# Shaping an antibody Fv against a Neisseriaceae dioxygenase

The starting design is an antibody Fv that sits against a largely helical, acidic face of its target, a dioxygenase from Neisseriaceae (possibly just one domain of it).

Target: MNELLEVIKTESVGTVEETLDFFLYECSLDEAPTIEEVKLWRDELDKRGGKFIRLSAICQKWLDEEIQ

Starting design: VH: QVQLQHSGGGLEQPGGSLRISCAASGFTGPPLAASWVRQAPGKGLQWVSTIFILLPRSHYADSVRGRFTVSRDTSKNMVYLQMNSLRVEDTALYYCVKRGSRPYFWGQGTLVTVSS VL: DIQMTQSPATLSVSPGETVTLSCRASQSIGKHLAWYRHKAGQAPMILVSGASNRMSGAPARFSGSGYGTEFTLTITSLQSEDFAVYYCLQWRNYPYTFGQGTKVEVK

Predicted starting complex, target first:
């Protein structure tokens, strides 16, 4: 899962969006990220800013669902 | 458009080896995963293996674990299935399946026959 | 392993009819369920994923429903290309498993 953090930090907004969609909602639960991993992704996307803020919100929505 | 082309099938003896492959073209988004699914004669579909593209991580059905190895050459957009210690029950049409968020794409399959 | 059981094994129906196919999981899979149509000599075609999300390219006559352990695929107004074998697939946990298939054949 640390390889995904590098994708989050460095790839284009389109690539990151497809990666989030797959790993948060489409892959098997055996591949699902942990809450702590998604918190790291959200924080990195906030650091990137701009177009990535919407993607950070996707992470936050998922976190709200999983924590509740 | 998106195409998955198979190669490498054929006839082998029990205990033998084959390598089958799947070339992908026409994808515009990042590839996320590829799977192999097979269908033995007169049988239903069976998942065989999955490989993740961004994470070199692989998963296998119990019936093939230790005998089959899935791999990828990212520079050529190729996915491979190395099949060792072949058994008669491995006889099947093997499909390559490209997986991402959407859509799923299937190749036309390659036939592997294992008989003595 | 999660077992997927499809019913009926075979349906004999006429073109234009509406049919419902069933798929049952041995434990909850949430909505991690896909439906495929498989005609002989062709690659399987995904119709529905996420239990109820019809895929682009799948005809509007296909609809899926269900959650947990019980799932259905409904085909309204059967067309000639719909006489085929249908599979459900769970992808919640490895190993991914297919149901044994339902054959829809002309009466």
């Amino acid at each position: 899962m640390n390889e995904l953090l590098e994708v989050i930090k460095t790839e284009s907004v389109g690539t990151v969006e497809e990666t989030l969609d797959f790993f948060l909602y489409e892959c098997s639960l055996d591949e699902a990220p942990t809450i702590e991993e998604v918190k790291l992704w959200r924080d990195e996307l906030d650091k990137r800013g701009g177009k990535f803020i919407r993607l950070s919100a996707i992470c936050q929505k998922w976190l709200d669902e999983e924590i509740q | 458009q998106v195409q998955l082309q198979h190669s490498g099938g054929g006839l082998e003896q029990p205990g033998g080896s084959l390598r089958i492959s799947c070339a992908a073209s026409g994808f515009t988004g990042p590839p996320l995963a590829a799977s192999w699914v097979r269908q033995a004669p007169g049988k239903g579909l069976q998942w065989v293996s999955t490989i993740f593209i961004l994470l070199p991580r692989s998963h296998y059905a119990d019936s093939v674990r230790g005998r089959f190895t899935v791999s990828r050459d990212t520079s050529k957009n190729m996915v491979y299935l190395q099949m060792n210690s072949l058994r008669v029950e491995d006889t099947a049409l093997y499909y390559c399946v490209k997986r991402g968020s959407r859509p799923y794409f299937w190749g036309q399959g390659t036939l592997v026959t294992v008989s003595s | 392993d999660i077992q997927m059981t499809q019913s009926p094994a075979t349906l004999s129906v006429s073109p234009g009819e509406t049919v419902t196919l069933s798929c049952r999981a041995s434990q909850s899979i949430g909505k991690h369920l896909a439906w495929y149509r498989h005609k002989a000599g062709q690659a399987p075609m995904i119709l529905v994923s996420g239990a109820s999300n019809r895929m682009s390219g799948a005809p509007a006559r296909f609809s899926g429903s269900g959650y947990g352990t019980e799932f259905t695929l409904t085909i309204t107004s059967l067309q000639s290309e719909d006489f085929a074998v249908y599979y459900c697939l769970q992808w919640r946990n490895y190993p991914y498993t297919f149901g044994q298939g339902t054959k829809v054949e002309v009466k």

Numbering runs sequentially along each chain, and binder residues are marked VH or VL. All structures and binding changes here are computed predictions, not observations.

VH Leu32, Phe52 and Leu55 cover a hydrophobic patch around target Phe22 and Phe23, while VH Arg57 and His59 engage target Glu31. The VL loops lie along target Cys27 to Glu31. Each variant is compared with the parent sequence, meaning the best design so far.

## 1. VH A33L

How does predicted affinity change with VH A33L? It rises sharply, and the change is carried forward.

In CDR-H1, the alanine makes no steady contact, whereas leucine reaches target Phe22. VH Arg99 also comes to rest against that ring, and VL Trp91 against target Ser28. The longer hydrophobic side chain probably fills space beside the phenylalanine and helps bury it.

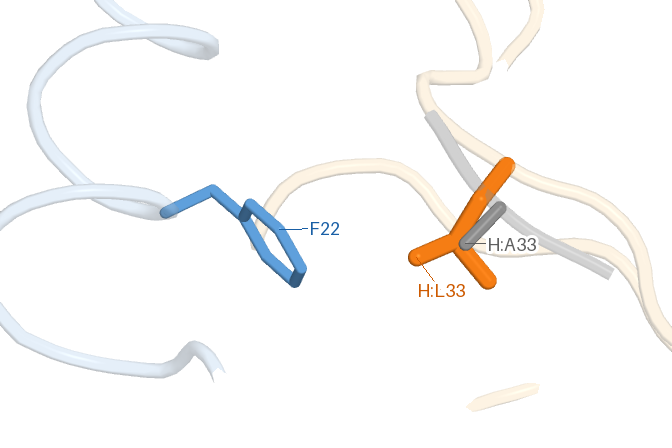
VH A33L beside target Phe22, with the old side chain gray, the new one orange and target residues blue. These views use one predicted model apiece and draw its polar contacts as dashes; a bond that most other predictions lack is treated as absent in the text.

## 2. VL H32Y

Does VL H32Y improve predicted binding? Yes, and it joins the parent sequence.

This CDR-L1 histidine hydrogen-bonds to the backbone of target Cys27; tyrosine instead lies against target Leu29. Nearby, VL Trp91 trades a hydrogen bond to the target Glu26 backbone for packing on Glu26 and Cys27. Broader nonpolar contact seems to outweigh the lost bonds.

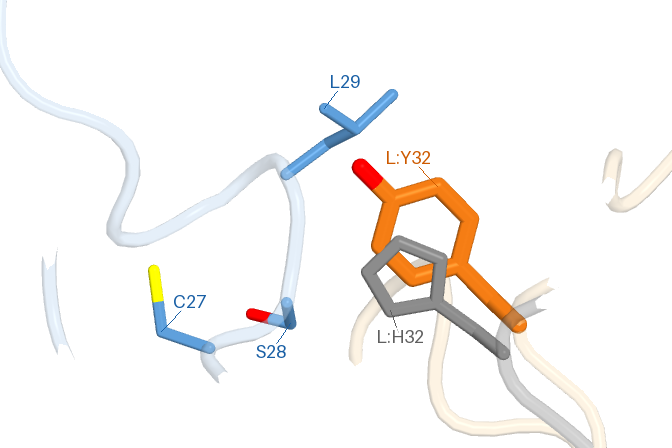
VL H32Y with target Cys27, Ser28 and Leu29.

## 3. VH R102Y

Is VH R102Y a gain-of-affinity change? No, it reduces predicted affinity, so arginine stays.

The CDR-H3 arginine forms salt bridges with target Asp21 and Glu26, while tyrosine finds no lasting contact. VH Arg99 picks up Glu26, but VH Pro30, Leu32 and Leu54 lose some packing. Giving up charge pairing with nothing in its place at this position is the likely cost.

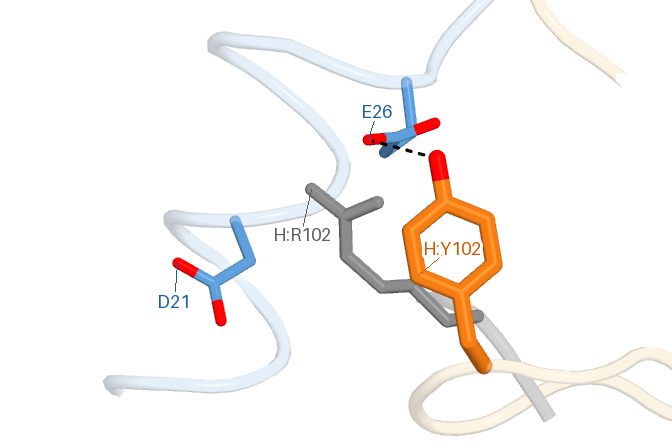
VH R102Y with target Asp21 and Glu26.

## 4. VH G29F + P103K

After VH G29F + P103K, does the Fv bind more or less avidly? More avidly, the prediction suggests, and both changes are kept.

The contacts do not explain why. In CDR-H1, Phe29 only grazes target Glu18, where glycine had no steady contact. In CDR-H3, Pro103 brushed Glu18, and lysine holds on to nothing. Loop shape or added positive charge near an acidic target could matter, but neither change can be credited alone.

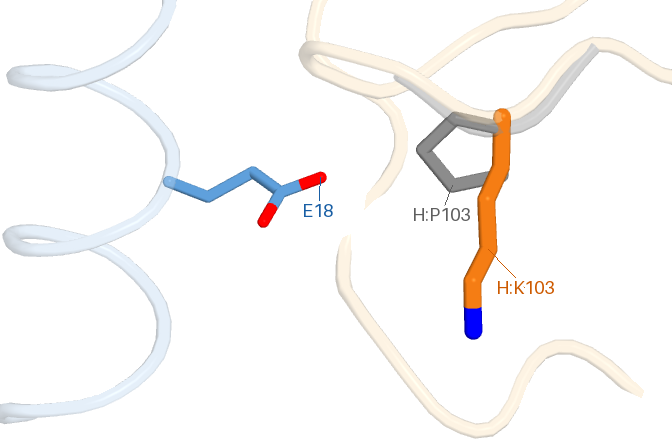
VH P103K with target Glu18.

## 5. VL Y94L

Is predicted binding preserved, improved or reduced following VL Y94L? It is greatly reduced, and the change is dropped.

The CDR-L3 tyrosine packs against target Asp30 and Glu31 and hydrogen-bonds to Glu31. Leucine keeps the backbone hydrogen bond and packing at Asp30 but loses Glu31 altogether. VH contacts shift too, with Arg57 losing its salt bridge to target Glu3. This acidic spot appears to suit a ring with a polar tip.

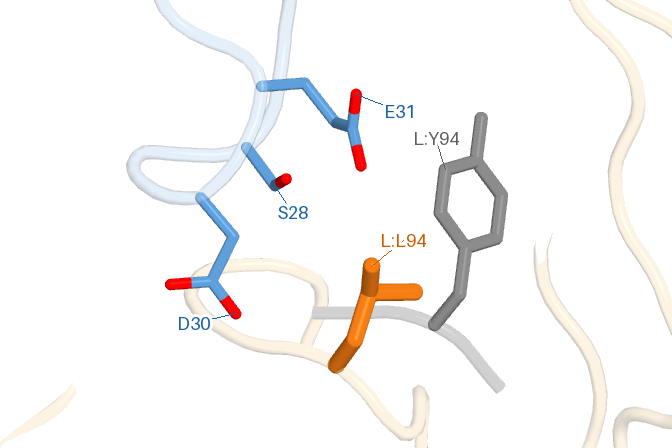
VL Y94L with target Ser28, Asp30 and Glu31.

## 6. VL Y32A + R92K

What happens to predicted affinity with VL Y32A + R92K? It falls steeply, and neither change is kept.

Alanine gives up the tyrosine's packing on target Ser28 and Leu29. Lysine in CDR-L3 retains the arginine's packing and backbone-to-backbone hydrogen bond with Leu29, though VH Ser101 loses target Asp21. The missing ring is a plausible cause, but this variant cannot separate the two changes.

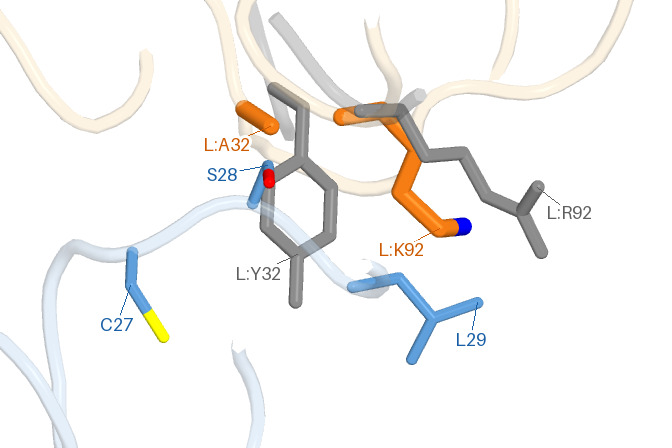
VL Y32A + R92K with target Cys27, Ser28 and Leu29.

## 7. VH S101N + VL N93G

Does VH S101N + VL N93G strengthen predicted binding? No, it weakens it, and the parent sequence stands.

Ser101 in CDR-H3 nestles among target Glu18, Asp21 and Phe22, hydrogen-bonding to each; the bulkier asparagine only skims Glu18. In CDR-L3, glycine surrenders Asn93's hydrogen bond and packing with target Asp30. Both changes remove close polar contacts, so either could be responsible.

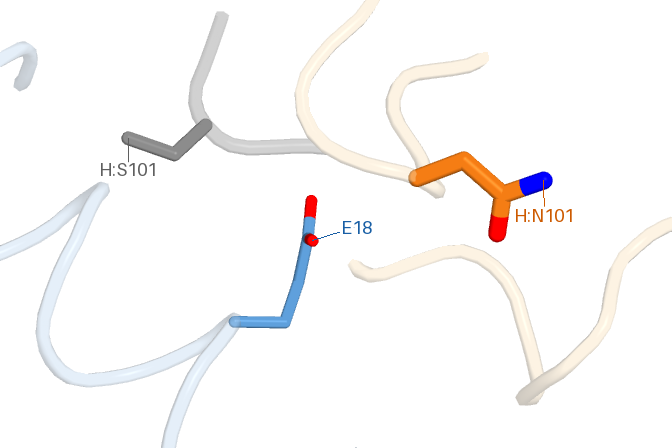
VH S101N near target Glu18, with the old binder laid onto the new pose.

## 8. VH P56I

Does VH P56I bring a gain in affinity? No, predicted affinity is essentially unchanged, and proline stays.

The CDR-H2 proline hardly meets target Glu3. Isoleucine, which unlike proline has a backbone NH, forms a backbone hydrogen bond to it. Such a bond at the interface's edge may be worth little, since water offers similar partners.

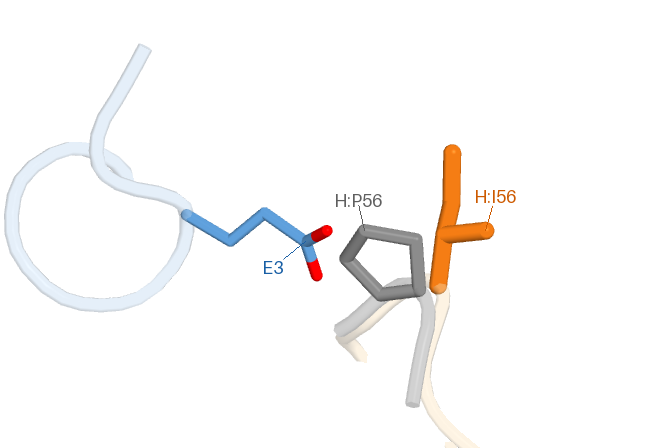
VH P56I with target Glu3.

## 9. VH L33I + L54I

With VH L33I + L54I, is binding more or less avid? Much less avid, according to the prediction, so both leucines remain.

Ile33 still packs against target Phe22, but Ile54 in CDR-H2 loosens the leucine's contact with target Val7 to a light touch. VL Tyr94 also loses its hydrogen bond to target Glu31. Isoleucine is as hydrophobic as leucine but branches closer to the backbone, so shape probably matters at one or both sites.

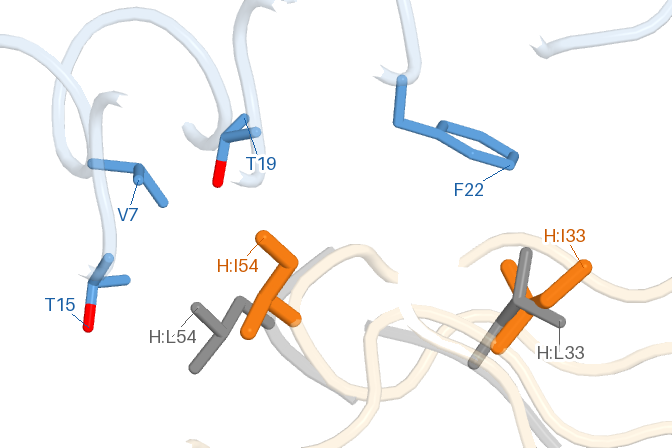
VH L33I + L54I with target Val7, Thr15, Thr19 and Phe22.

## 10. VL Y94K

Does VL Y94K preserve, improve or reduce predicted binding? It reduces it, and tyrosine is retained.

Lysine keeps the backbone bond to target Asp30, forms salt bridges with Asp30 and Glu31, and hydrogen-bonds to Ser28, but lacks the tyrosine's packing. It fares less badly than leucine, suggesting that polar contacts help here, though they cannot fully replace the ring.

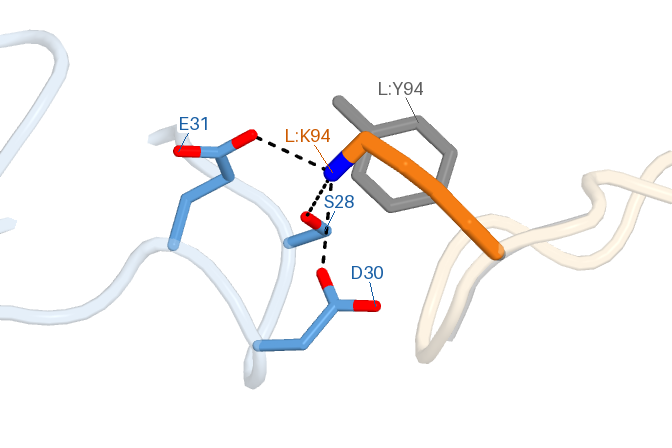
VL Y94K with target Ser28, Asp30 and Glu31.

## 11. VH G100Y + R102Y

How does predicted affinity respond to VH G100Y + R102Y? It holds about steady, and the pair is not adopted.

Tyr100, like the glycine, makes only glancing contact. Arg102's salt bridges disappear, but this time Tyr102 packs against and hydrogen-bonds to target Glu18 and Asp21. VH Ser101 loses Asp21, while VH Arg99 pairs with target Glu18 and Glu26. These new contacts may offset the losses, which would explain the difference from variant 3, although the parent sequence also differs.

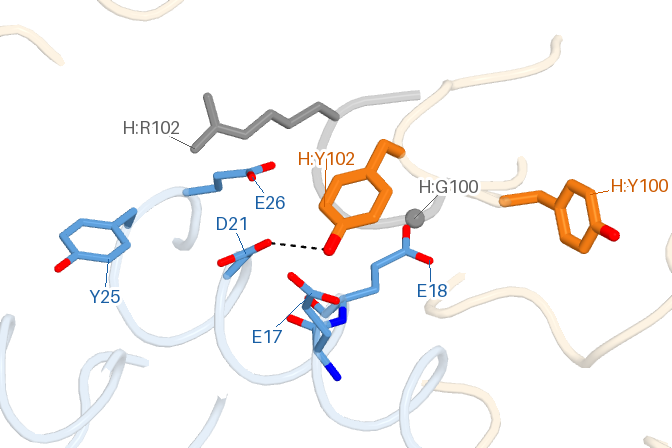
VH G100Y + R102Y with target Glu17, Glu18, Asp21, Tyr25 and Glu26.

## 12. VL N93D

Is predicted binding improved by VL N93D? No, it becomes much worse, and the change is discarded.

Asparagine packs against target Asp30 and hydrogen-bonds to it. Aspartate has nearly the same shape but sets a negative charge beside that carboxylate. Repulsion in place of a hydrogen bond is the likely explanation.

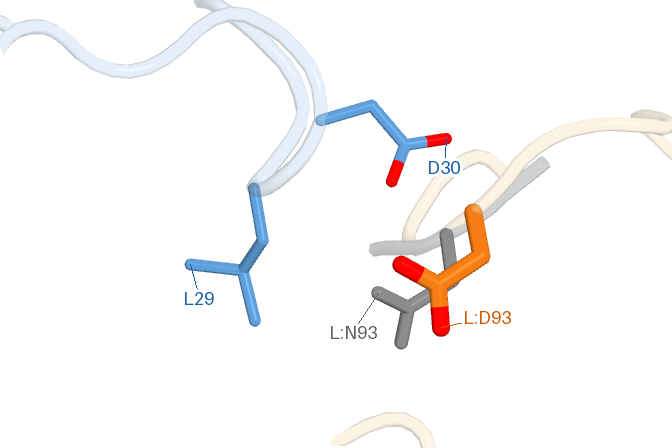
VL N93D with target Leu29 and Asp30.

## 13. VH L32H

Is VH L32H an affinity-raising change? No, predicted affinity drops sharply, so leucine stays.

Both side chains pack from CDR-H1 against target Glu18, Thr19 and Phe22, and histidine adds a hydrogen bond to the Glu18 backbone. However, VH Ser101 loses its bond to the Phe22 backbone, and VL Tyr94 its bond to target Glu31. A polar ring may be costly to bury here and may unsettle other contacts.

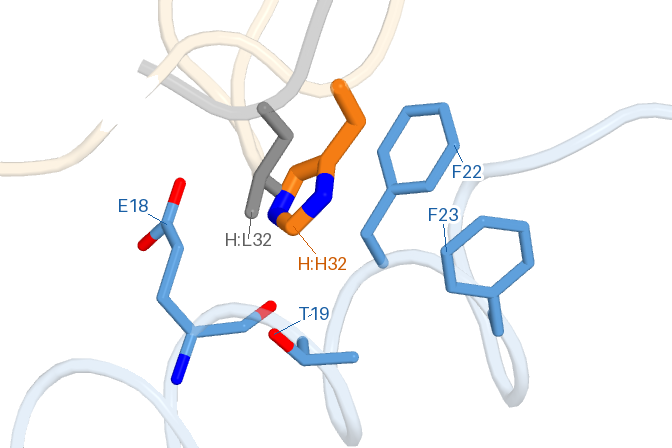
VH L32H with target Glu18, Thr19, Phe22 and Phe23.

## 14. VL W91G

After VL W91G, does the Fv hold its target more or less avidly? Far less avidly in the prediction, and tryptophan is kept.

The CDR-L3 indole spans target Glu26, Cys27 and Ser28, whereas glycine offers only a backbone-to-backbone hydrogen bond with Ser28. VH Leu32 and Ser101 lose contacts as well. New salt bridges from VH Arg99 and Arg102 apparently cannot make up for so much lost packing.

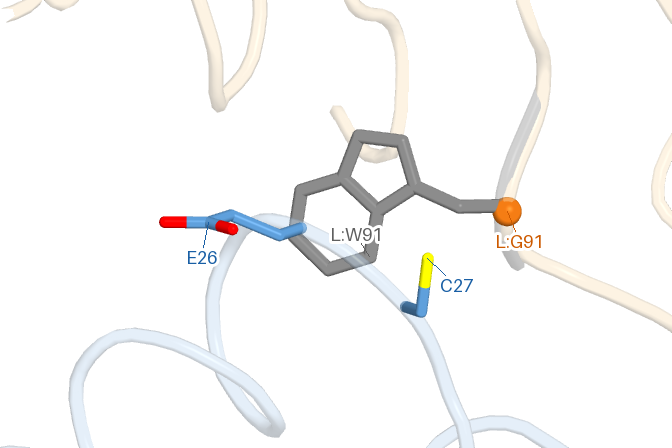
VL W91G near target Glu26 and Cys27, with the old binder laid onto the new pose.

## 15. VL Y96L

Following VL Y96L, is predicted binding preserved, improved or reduced? It is roughly preserved, and the parent sequence stands.

This CDR-L3 tyrosine rests against target Ser28, while leucine makes no persistent contact. That patch of packing seems to contribute little, so not every interface aromatic carries equal weight.

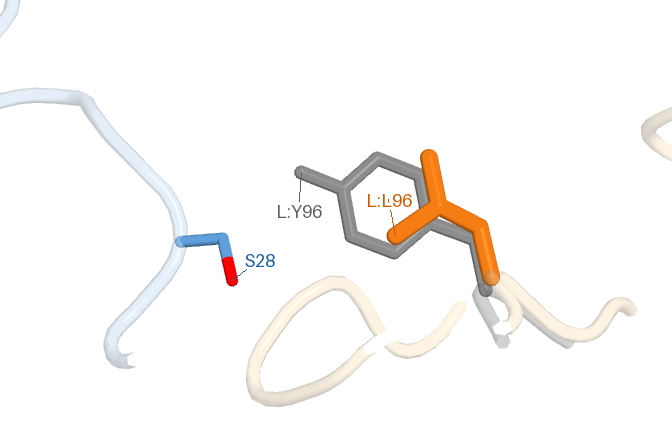
VL Y96L with target Ser28.

## 16. VL R92K

What does VL R92K alone do to predicted affinity? It lowers it, so arginine remains.

Both residues pack on target Leu29 and share a backbone hydrogen bond with it, so local contacts do not explain the decline. Farther away, VH Leu32 loses target Thr19 and VH Ser101 loses Asp21, hinting at a shifted pose. The steeper fall in variant 6 suggests that removing VL Tyr32 carries its own cost.

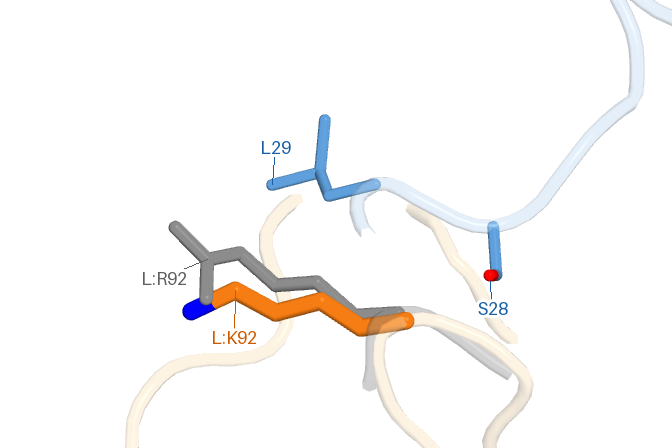
VL R92K with target Ser28 and Leu29.

## 17. VH L32Y + R99S

Does VH L32Y + R99S improve predicted binding? No, it makes it far worse, and both changes are dropped.

In the parent sequence, Leu32 and CDR-H3 Arg99 both press against target Phe22. The variant cannot be placed reliably on the target, so its contacts are unknown. Tyrosine may crowd the site or serine leave a gap, but neither is tested alone.

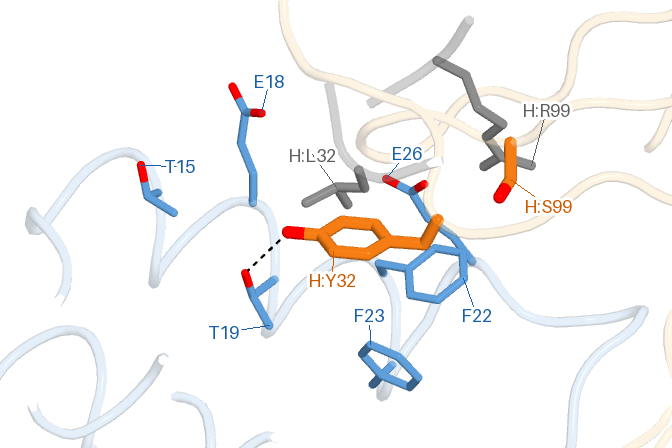
VH L32Y + R99S with target Thr15, Glu18, Thr19, Phe22, Phe23 and Glu26.

## The final design and what the target favors

The best design is variant 4, carrying VH G29F + A33L + P103K and VL H32Y. Its interface is confidently modelled, and its predicted binding is far better than the starting design's.

Final design: VH: QVQLQHSGGGLEQPGGSLRISCAASGFTFPPLLASWVRQAPGKGLQWVSTIFILLPRSHYADSVRGRFTVSRDTSKNMVYLQMNSLRVEDTALYYCVKRGSRKYFWGQGTLVTVSS VL: DIQMTQSPATLSVSPGETVTLSCRASQSIGKYLAWYRHKAGQAPMILVSGASNRMSGAPARFSGSGYGTEFTLTITSLQSEDFAVYYCLQWRNYPYTFGQGTKVEVK

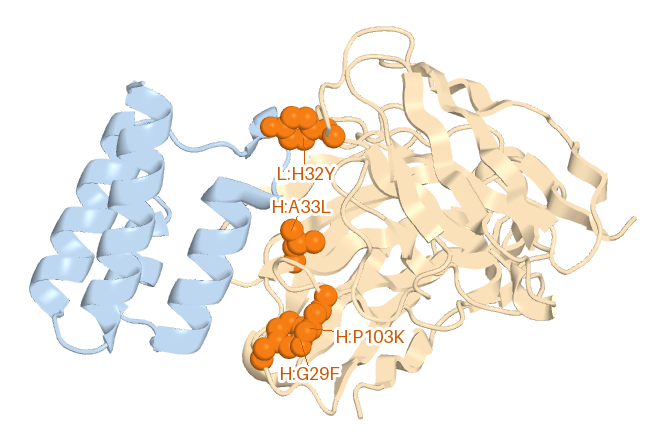
The whole final complex, with the target pale blue, the binder pale orange and side chains that differ from the start as orange spheres.

The predictions favor a close hydrophobic fit around target Phe22, with leucines at VH 32 and 33. VH Phe52, Leu54 and Leu55 extend that surface toward target Phe23, Val7 and Leu4. Along target Glu26 to Glu31, they favor aromatics at VL 32, 91 and 94, with arginine preferred to lysine at VL 92. VH 56 and VL 96 look more tolerant.

The target's acidic residues appear best met by well-placed polar partners: VH Arg102 and probably the small VH Ser101 at Asp21, neutral VL Asn93 at Asp30, and VL Tyr94 at Glu31. The predictions argue against negative charge beside target Asp30, histidine at VH 32, swapping both VH Leu33 and Leu54 for isoleucine, and trading the rings of VL Trp91 or Tyr94 for extra hydrogen bonds or salt bridges.